Student: What is the target, and where does the binder sit?

Tutor: It is bL21, a protein of the bacterial large ribosomal subunit. A 92-residue minibinder lies against several of its strands and the adjoining loops. All structures and changes in binding here are computed, not measured.

Student: The target sequence is: MFAVIESKGFQYVVTKGQKIKIPAIIAEKGKEVEFDKVLMIKDNGKTLVGKPYVEGAKVKGIVKECGRFPKIVVFKFIRKEKYRRKRGHHQAFCEVEITSIQR

The starting binder is: GPGGYEVVEGTWADFLEALARRFDPNTPFFANLVATFLKKDLAKSPYVTDEQRRFIDRLYDKYVDRNVQEPLSRREMRRIKRTIARVDRLEQ

A model of the two together, with the target as the first chain:
Amino acid sequence: MFAVIESKGFQYVVTKGQKIKIPAIIAEKGKEVEFDKVLMIKDNGKTLVGKPYVEGAKVKGIVKECGRFPKIVVFKFIRKEKYRRKRGHHQAFCEVEITSIQR
Amino acid sequence: GPGGYEVVEGTWADFLEALARRFDPNTPFFANLVATFLKKDLAKSPYVTDEQRRFIDRLYDKYVDRNVQEPLSRREMRRIKRTIARVDRLEQ
Repeated sequence: MFAVIESKGFQYVVTKGQKIKIPAIIAEKGKEVEFDKVLMIKDNGKTLVGKPYVEGAKVKGIVKECGRFPKIVVFKFIRKEKYRRKRGHHQAFCEVEITSIQR
Repeated sequence: GPGGYEVVEGTWADFLEALARRFDPNTPFFANLVATFLKKDLAKSPYVTDEQRRFIDRLYDKYVDRNVQEPLSRREMRRIKRTIARVDRLEQ
């Protein structure tokens, strides 16, 4: 069994026990989160395909970690034999472990 | 309230067709979705050969583990369809 969920404008293919990284802080570590925007569920020989969502379906997870992605700083003056560092933002994320897929 | 969804039942080919109707097949997301489907479901079939399993593993590594942001190539899609068709025939 797996599902497709939508969160914060992105889609994720998920199975029970899988970890996903969402590029936002959605809850504190250890909190349960619920995804009600379920685009599809495949269960054995049966697939439910949402138009656009499978209503009544829910995917639950536990926030395992929150942090920030590393960001690669591009030195745009390398071709001109100068180096210029641009301070960038580290995108926040939550790592979520999927605990259930419910229909 | 009543769900805005359809139920798809049938062969592995029916599932692939349903995915292609719902999601744009020319996207990296679709490649990820198909690679996951093949690895997590199709590969459990006893009719998948070792060679086909290695192909499925390579797709999963490319599109899921390494998260390559490319759509499935025409050659990859053709081989996926041939693999699915063979498994469908043997399971029916």

Binder Phe15 rests on target Lys42 and Thr47, and binder Leu33 on target Phe2, Val4 and Val13. How does a variant with valine in place of Phe15 and phenylalanine in place of Leu33 compare with the start?

Tutor: Its predicted affinity falls far short, so the start remains our working design. No reliable bound structure emerges. Valine may leave a gap, or phenylalanine may crowd its neighbours.

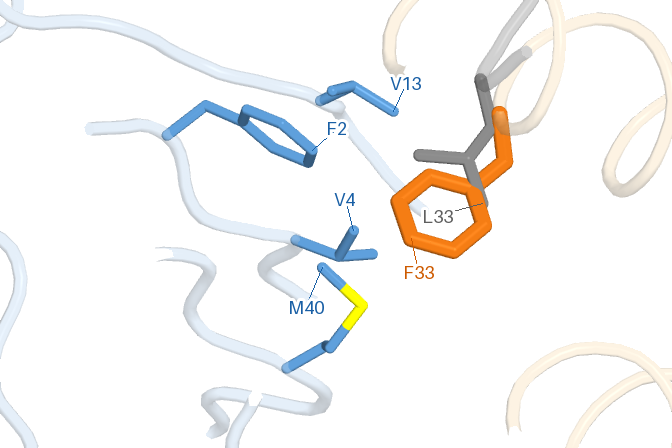
Phenylalanine in place of Leu33 near target Phe2, Val4, Val13 and Met40, with the old side chain gray, the new orange and the target blue. Here and below, any dashes link polar atoms that lie close in one sampled model; the description keeps to bonds found in a majority of the models.

Student: The binder's loop residue Gly3 grazes target Glu55. Would serine in place of Gly3 make a stronger or weaker candidate?

Tutor: Neither; it is predicted to be equivalent and is not kept. Serine also just brushes that glutamate.

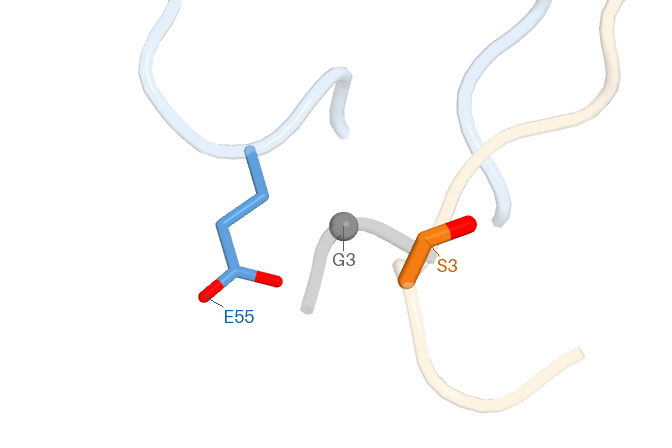
Serine in place of Gly3, beside target Glu55.

Student: Phe37, in the binder's second helix, lies against target Phe2 and Lys42. What does leucine in place of Phe37 do to affinity?

Tutor: Predicted affinity falls. Leucine keeps both partners, but binder Phe23 loses target Met40. The broader ring probably fills this space better and supports nearby packing.

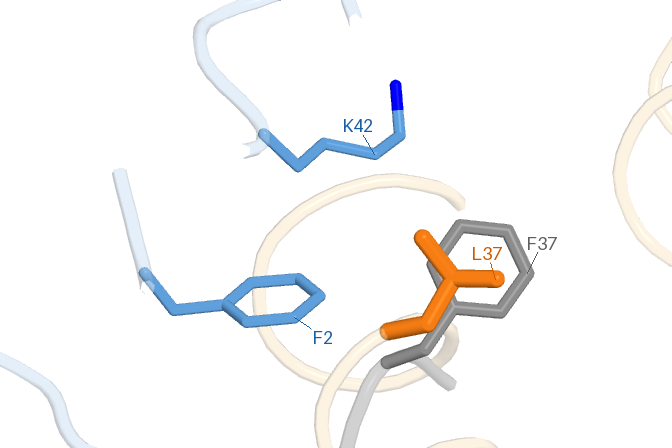
Leucine in place of Phe37, with target Phe2 and Lys42.

Student: Binder Gly4 shares a backbone hydrogen bond with target Lys51. Arg22, in the binder's first helix, touches target Val49 and hydrogen-bonds to the backbone of target Gly50 and Pro52. With tyrosine in place of Gly4 and isoleucine in place of Arg22, does the binder hold on differently?

Tutor: Yes, it is predicted to lose some hold. Tyrosine meets target Leu48, Val54 and Arg103, and isoleucine still touches target Val49, but the hydrogen bonds you name disappear. Binder Tyr5 takes over from binder Glu6 in pairing with target Val49, suggesting that the binder's strand slips out of register. Either substitution could be responsible.

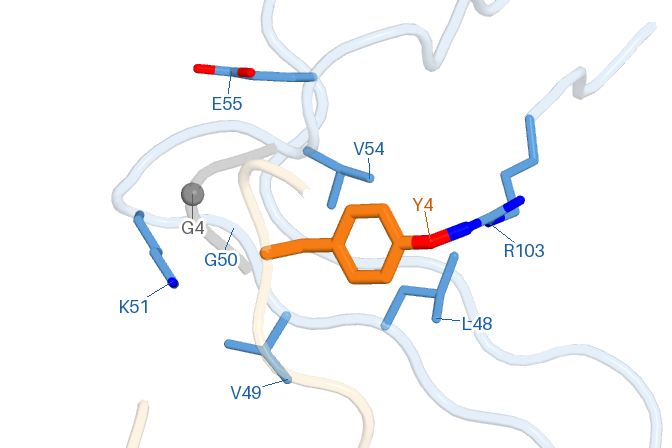
Tyrosine in place of Gly4, near target Leu48, Lys51, Val54 and Arg103.

Student: In the binder's loops, Pro2 has no lasting contact, while Phe23 nestles against target Val4, Leu39 and Met40. How does lysine in place of Pro2, with valine in place of Phe23, compare with the working design?

Tutor: It falls far short in the prediction, with no dependable placement on the target. Valine is probably too small for that hydrophobic patch, though the lysine may contribute.

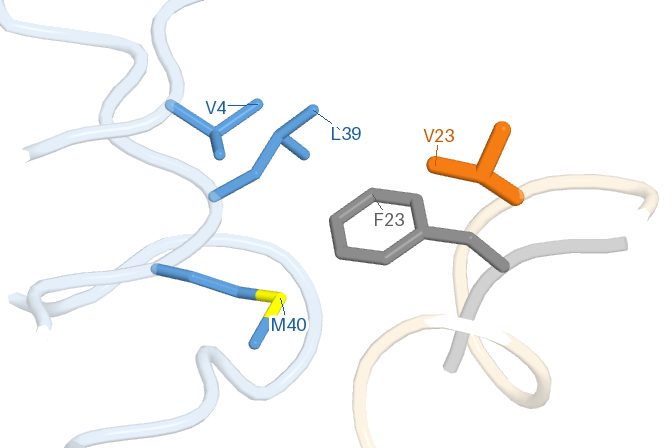
Valine in place of Phe23, with target Val4, Leu39 and Met40.

Student: Phe29, in the binder's second helix, covers target Val4, Gln11 and Val13. Is threonine in place of Phe29 stronger or weaker?

Tutor: Weaker, the prediction suggests. Threonine hardly reaches target Gln11, and binder Arg22 loses its bond to target Gly50. A short, polar side chain seems a poor cover for the target's valines.

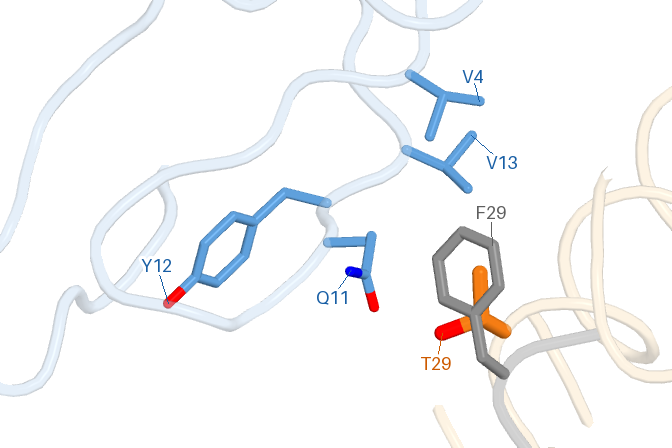
Threonine in place of Phe29, near target Val4, Gln11, Tyr12 and Val13.

Student: The binder's strand residue Val7 touches target Lys46 and Leu48, and its second-helix Thr36 touches target Val13. Describe the change with aspartate in place of Val7 and tyrosine in place of Thr36.

Tutor: Predicted affinity falls sharply, and no trustworthy complex emerges. Aspartate generally suits strands poorly, and tyrosine may be too bulky, but their effects cannot be separated.

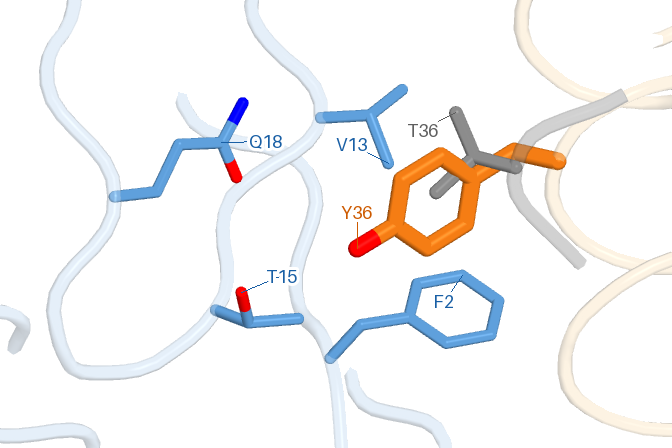
Tyrosine in place of Thr36, near target Phe2, Val13, Thr15 and Gln18.

Student: Does leucine in place of Phe29, the ring over target Val4, Gln11 and Val13, alter the hold?

Tutor: Yes, it is predicted to hold on better, and this becomes the working design. Leucine rests on target Gln11, while binder Asn32 gains target Val13 and binder Leu33 gains target Met40. Leucine may let the helix settle closer while offering more nonpolar surface than threonine.

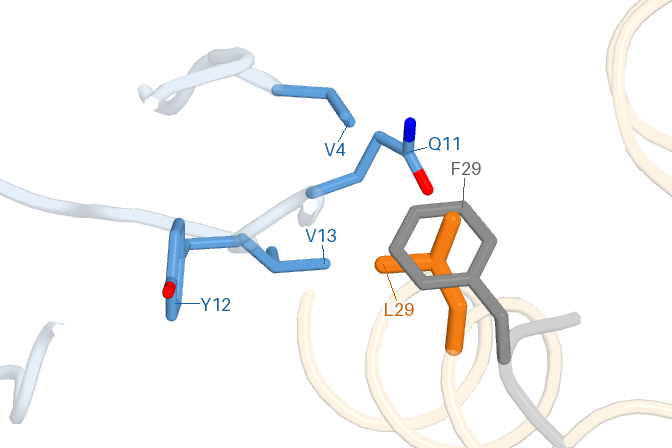
Leucine in place of Phe29, near target Val4, Gln11, Tyr12 and Val13.

Student: Phe15, in the binder's first helix, now touches target Lys42, Gly45 and Thr47; the binder's loop residue Glu70 has no regular partner. How does leucine in place of both Phe15 and Glu70 compare?

Tutor: It outperforms the working design in predicted affinity, and both substitutions carry forward. Binder Leu15 keeps only target Thr47, and binder Phe37 loses target Lys42, so the contacts do not explain the gain. Binder Leu70 stays off the interface, making position 15 the likelier cause.

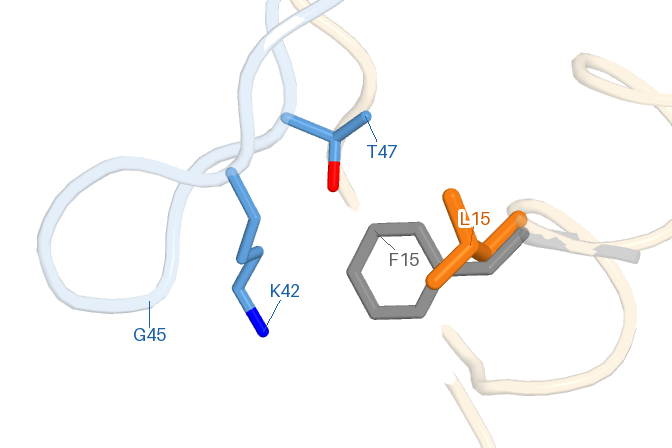
Leucine in place of Phe15, with target Lys42, Gly45 and Thr47.

Student: Binder Leu33 sits among target Phe2, Val4, Val13 and Met40, and binder Thr36 against target Phe2 and Val13. Would isoleucine in place of Leu33, with phenylalanine in place of Thr36, be stronger or weaker?

Tutor: Weaker, as modelled. Phenylalanine adds target Thr15, but isoleucine retains only target Val4, which binder Phe23 loses. Isoleucine's branching near the backbone may fit badly, or the new ring may prop the helix away.

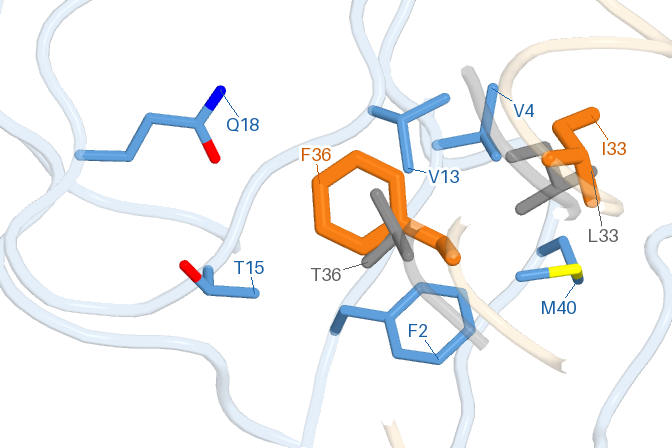
Isoleucine in place of Leu33 and phenylalanine in place of Thr36, near target Phe2, Val4, Val13, Thr15 and Met40.

Student: Binder Gly3 has no persistent contact in this working design. What does serine in place of Gly3 do here?

Tutor: Predicted affinity holds steady. Serine finds no partner either, and glycine stays.

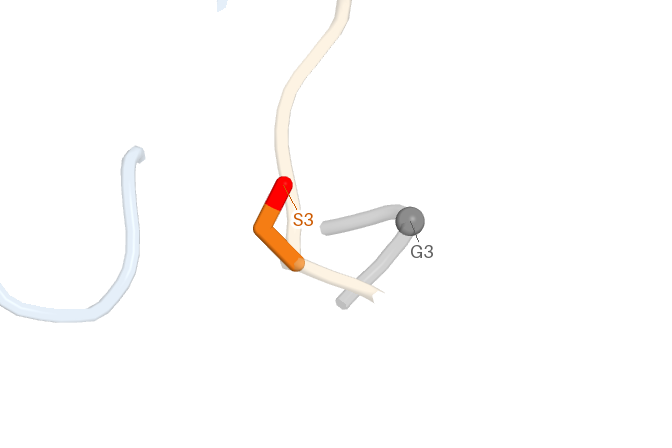
Serine in place of Gly3, with no target residue close enough to draw.

Student: Binder Val8 pairs its backbone with target Thr47 and leans on that residue and target Val49. Val64, in the binder's third helix, skims target Gln18. Does arginine in place of Val8, with leucine in place of Val64, change the hold?

Tutor: Yes, it loses much of its predicted hold. Leucine still skims the glutamine, but arginine makes no stable contact. The binder shifts, its Gly4 losing target Lys51 and its Tyr5 losing target Leu48 and Val54. The long, charged arginine probably disrupts the strand pairing.

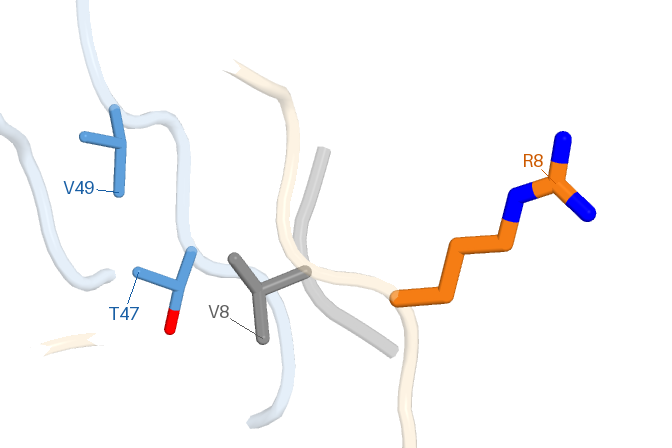
Arginine in place of Val8, with target Thr47 and Val49.

Student: Leu19, in the binder's first helix, only just reaches target Met40. How does phenylalanine in place of Leu19 compare?

Tutor: It closely matches the working design in predicted affinity and is not adopted. The ring sits against that methionine, but binder Leu33 loses target Val4, perhaps cancelling the benefit.

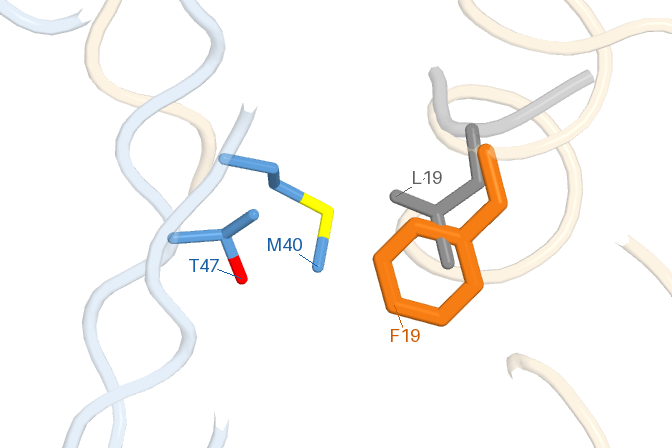
Phenylalanine in place of Leu19, with target Met40 and Thr47.

Student: Binder Leu15 touches target Thr47, while binder Ala20 has no regular contact. Is phenylalanine in place of Leu15, with arginine in place of Ala20, stronger or weaker?

Tutor: Weaker, by the prediction. The ring touches target Lys42 and Thr47, and arginine finds no partner. The contacts do not explain the loss, though it fits the earlier hint that leucine suits position 15 better than phenylalanine.

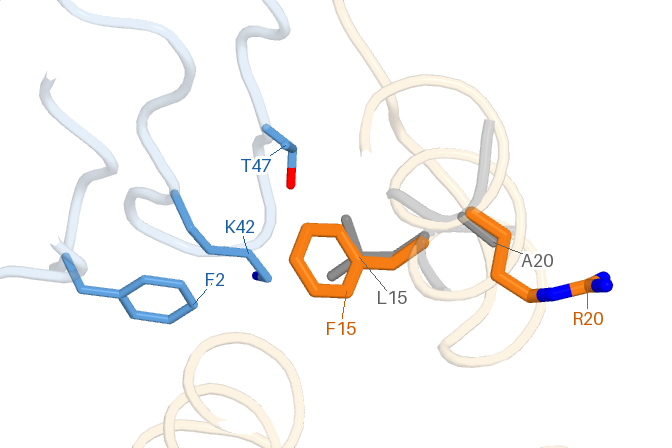
Phenylalanine in place of Leu15 and arginine in place of Ala20, with target Phe2, Lys42 and Thr47.

Student: Describe the change with lysine in place of both Leu15, on target Thr47, and Leu33, among target Phe2, Val4, Val13 and Met40.

Tutor: Predicted affinity falls steeply, and the binder's position becomes uncertain. Burying a charge in the hydrophobic patch around position 33 is a plausible cause, though either lysine could hurt.

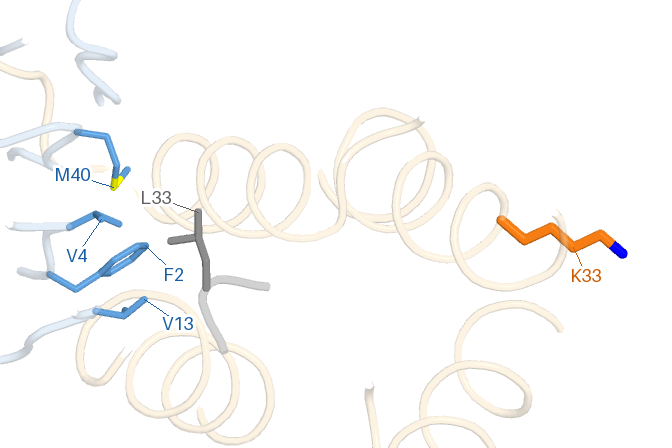
Lysine in place of Leu33, overlaid on the working design's pose, with target Phe2, Val4, Val13 and Met40.

Student: Take histidine in place of Leu15, which touches target Thr47, and phenylalanine in place of Leu19, which grazes target Met40. Does the binder hold on differently?

Tutor: Yes, it is expected to hold on better, and both substitutions enter the working design. Histidine lies against target Lys42 and Lys46 and hydrogen-bonds to target Thr47 and the backbone of target Gly45. Phenylalanine covers target Met40 and Thr47, and binder Glu9 gains a salt bridge to target Lys46. Since that phenylalanine alone changes little, histidine's hydrogen bonds probably drive the gain, perhaps helped by the neighbouring ring.

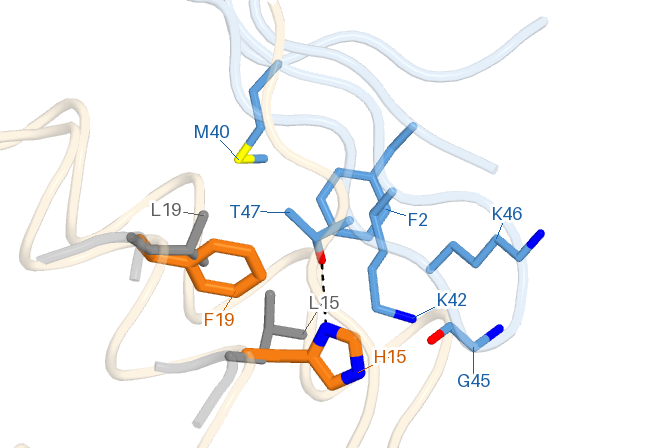
Histidine in place of Leu15 and phenylalanine in place of Leu19, near target Met40, Lys42, Gly45, Lys46 and Thr47.

Student: Binder Gly4 bonds to the backbone of target Lys51, and binder Tyr5 rests on target Leu48 and Val54. How does glutamine in place of Gly4, with methionine in place of Tyr5, compare?

Tutor: The predictions match closely, so the working design stands. Glutamine keeps the backbone bond and touches target Glu55; methionine meets target Leu48 and Arg103. These side chains seem able to vary while the backbone pairing survives.

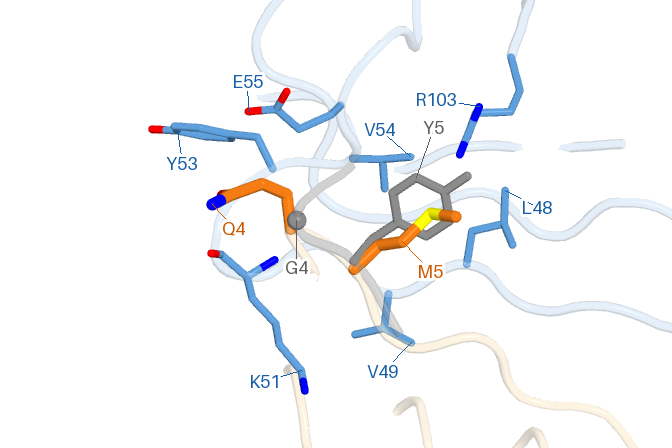
Glutamine in place of Gly4 and methionine in place of Tyr5, near target Leu48, Lys51, Val54, Glu55 and Arg103.

Student: Binder Ala18 brushes target Val49, while binder Arg22 rests on it and bonds to target Gly50 and Pro52. Would valine in place of Ala18, with glutamine in place of Arg22, be stronger or weaker?

Tutor: Neither; it is modelled as equivalent and is not kept. Valine lightly touches target Thr47 and Val49, and glutamine stays on the latter without arginine's hydrogen bonds. Those bonds may be dispensable, unless valine compensates.

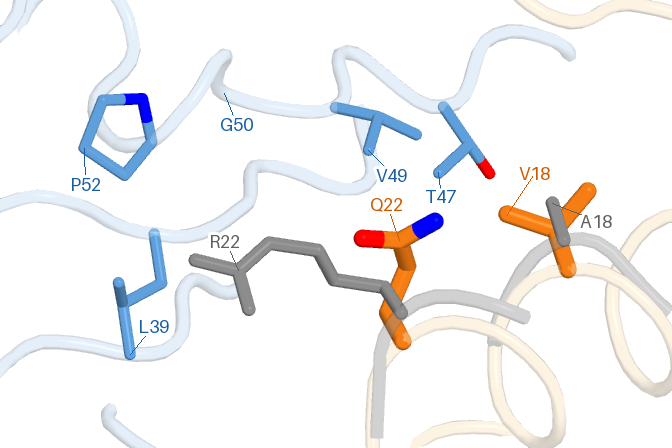
Valine in place of Ala18 and glutamine in place of Arg22, near target Thr47, Val49, Gly50 and Pro52.

Student: Asp14 and Thr83, in the binder's first and fourth helices, lack lasting target contacts. What follows from glutamate in place of Asp14 and isoleucine in place of Thr83?

Tutor: Predicted affinity holds steady, presumably because neither new residue engages the target. Neither is retained.

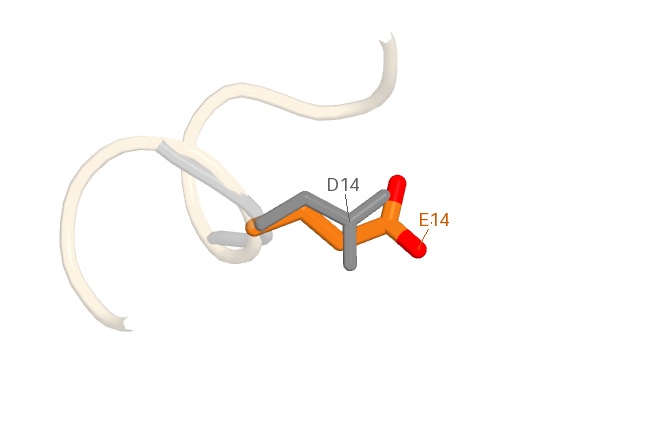
Glutamate in place of Asp14, with no target residue close enough to draw.

Student: Which design ranks best overall?

Tutor: The binder carrying His15, Phe19, Leu29 and Leu70, which is predicted to bind far better than the start, with a confidently modelled interface. Its sequence is: GPGGYEVVEGTWADHLEAFARRFDPNTPLFANLVATFLKKDLAKSPYVTDEQRRFIDRLYDKYVDRNVQLPLSRREMRRIKRTIARVDRLEQ

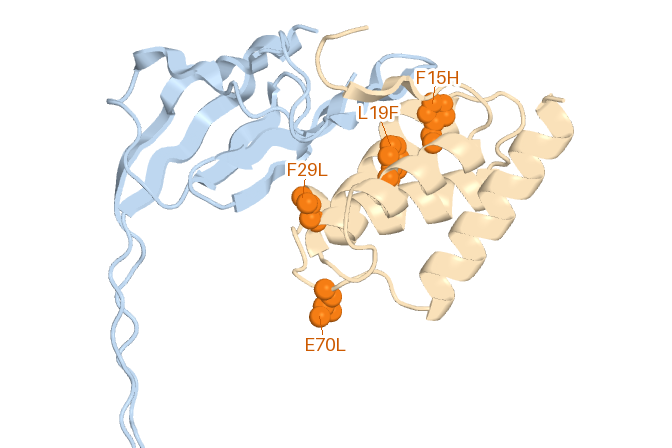
The whole final complex, with the target pale blue, the binder pale orange and side chains that differ from the start as orange spheres.

Student: What does this target want from a binder?

Tutor: The predictions favor backbone pairing from binder Gly4, Glu6 and Val8 to target Lys51, Val49 and Thr47, with strand-friendly valines at binder positions 7 and 8. They also favor covering target Phe2, Val4, Val13 and Met40 with well-fitted hydrophobic side chains: aromatic rings at binder positions 23 and 37, and leucines at 29 and 33. Beside that patch, they prefer a hydrogen-bonding histidine at 15 together with phenylalanine at 19, while binder Glu9 and Asp41 form salt bridges to target Lys46 and Lys42.

They argue against threonine at binder position 29 and leucine at 37. Less certainly, because these substitutions come in pairs, they also argue against shrinking position 23, putting a bulky ring at 36, or placing a charge at 7, 8 or 33.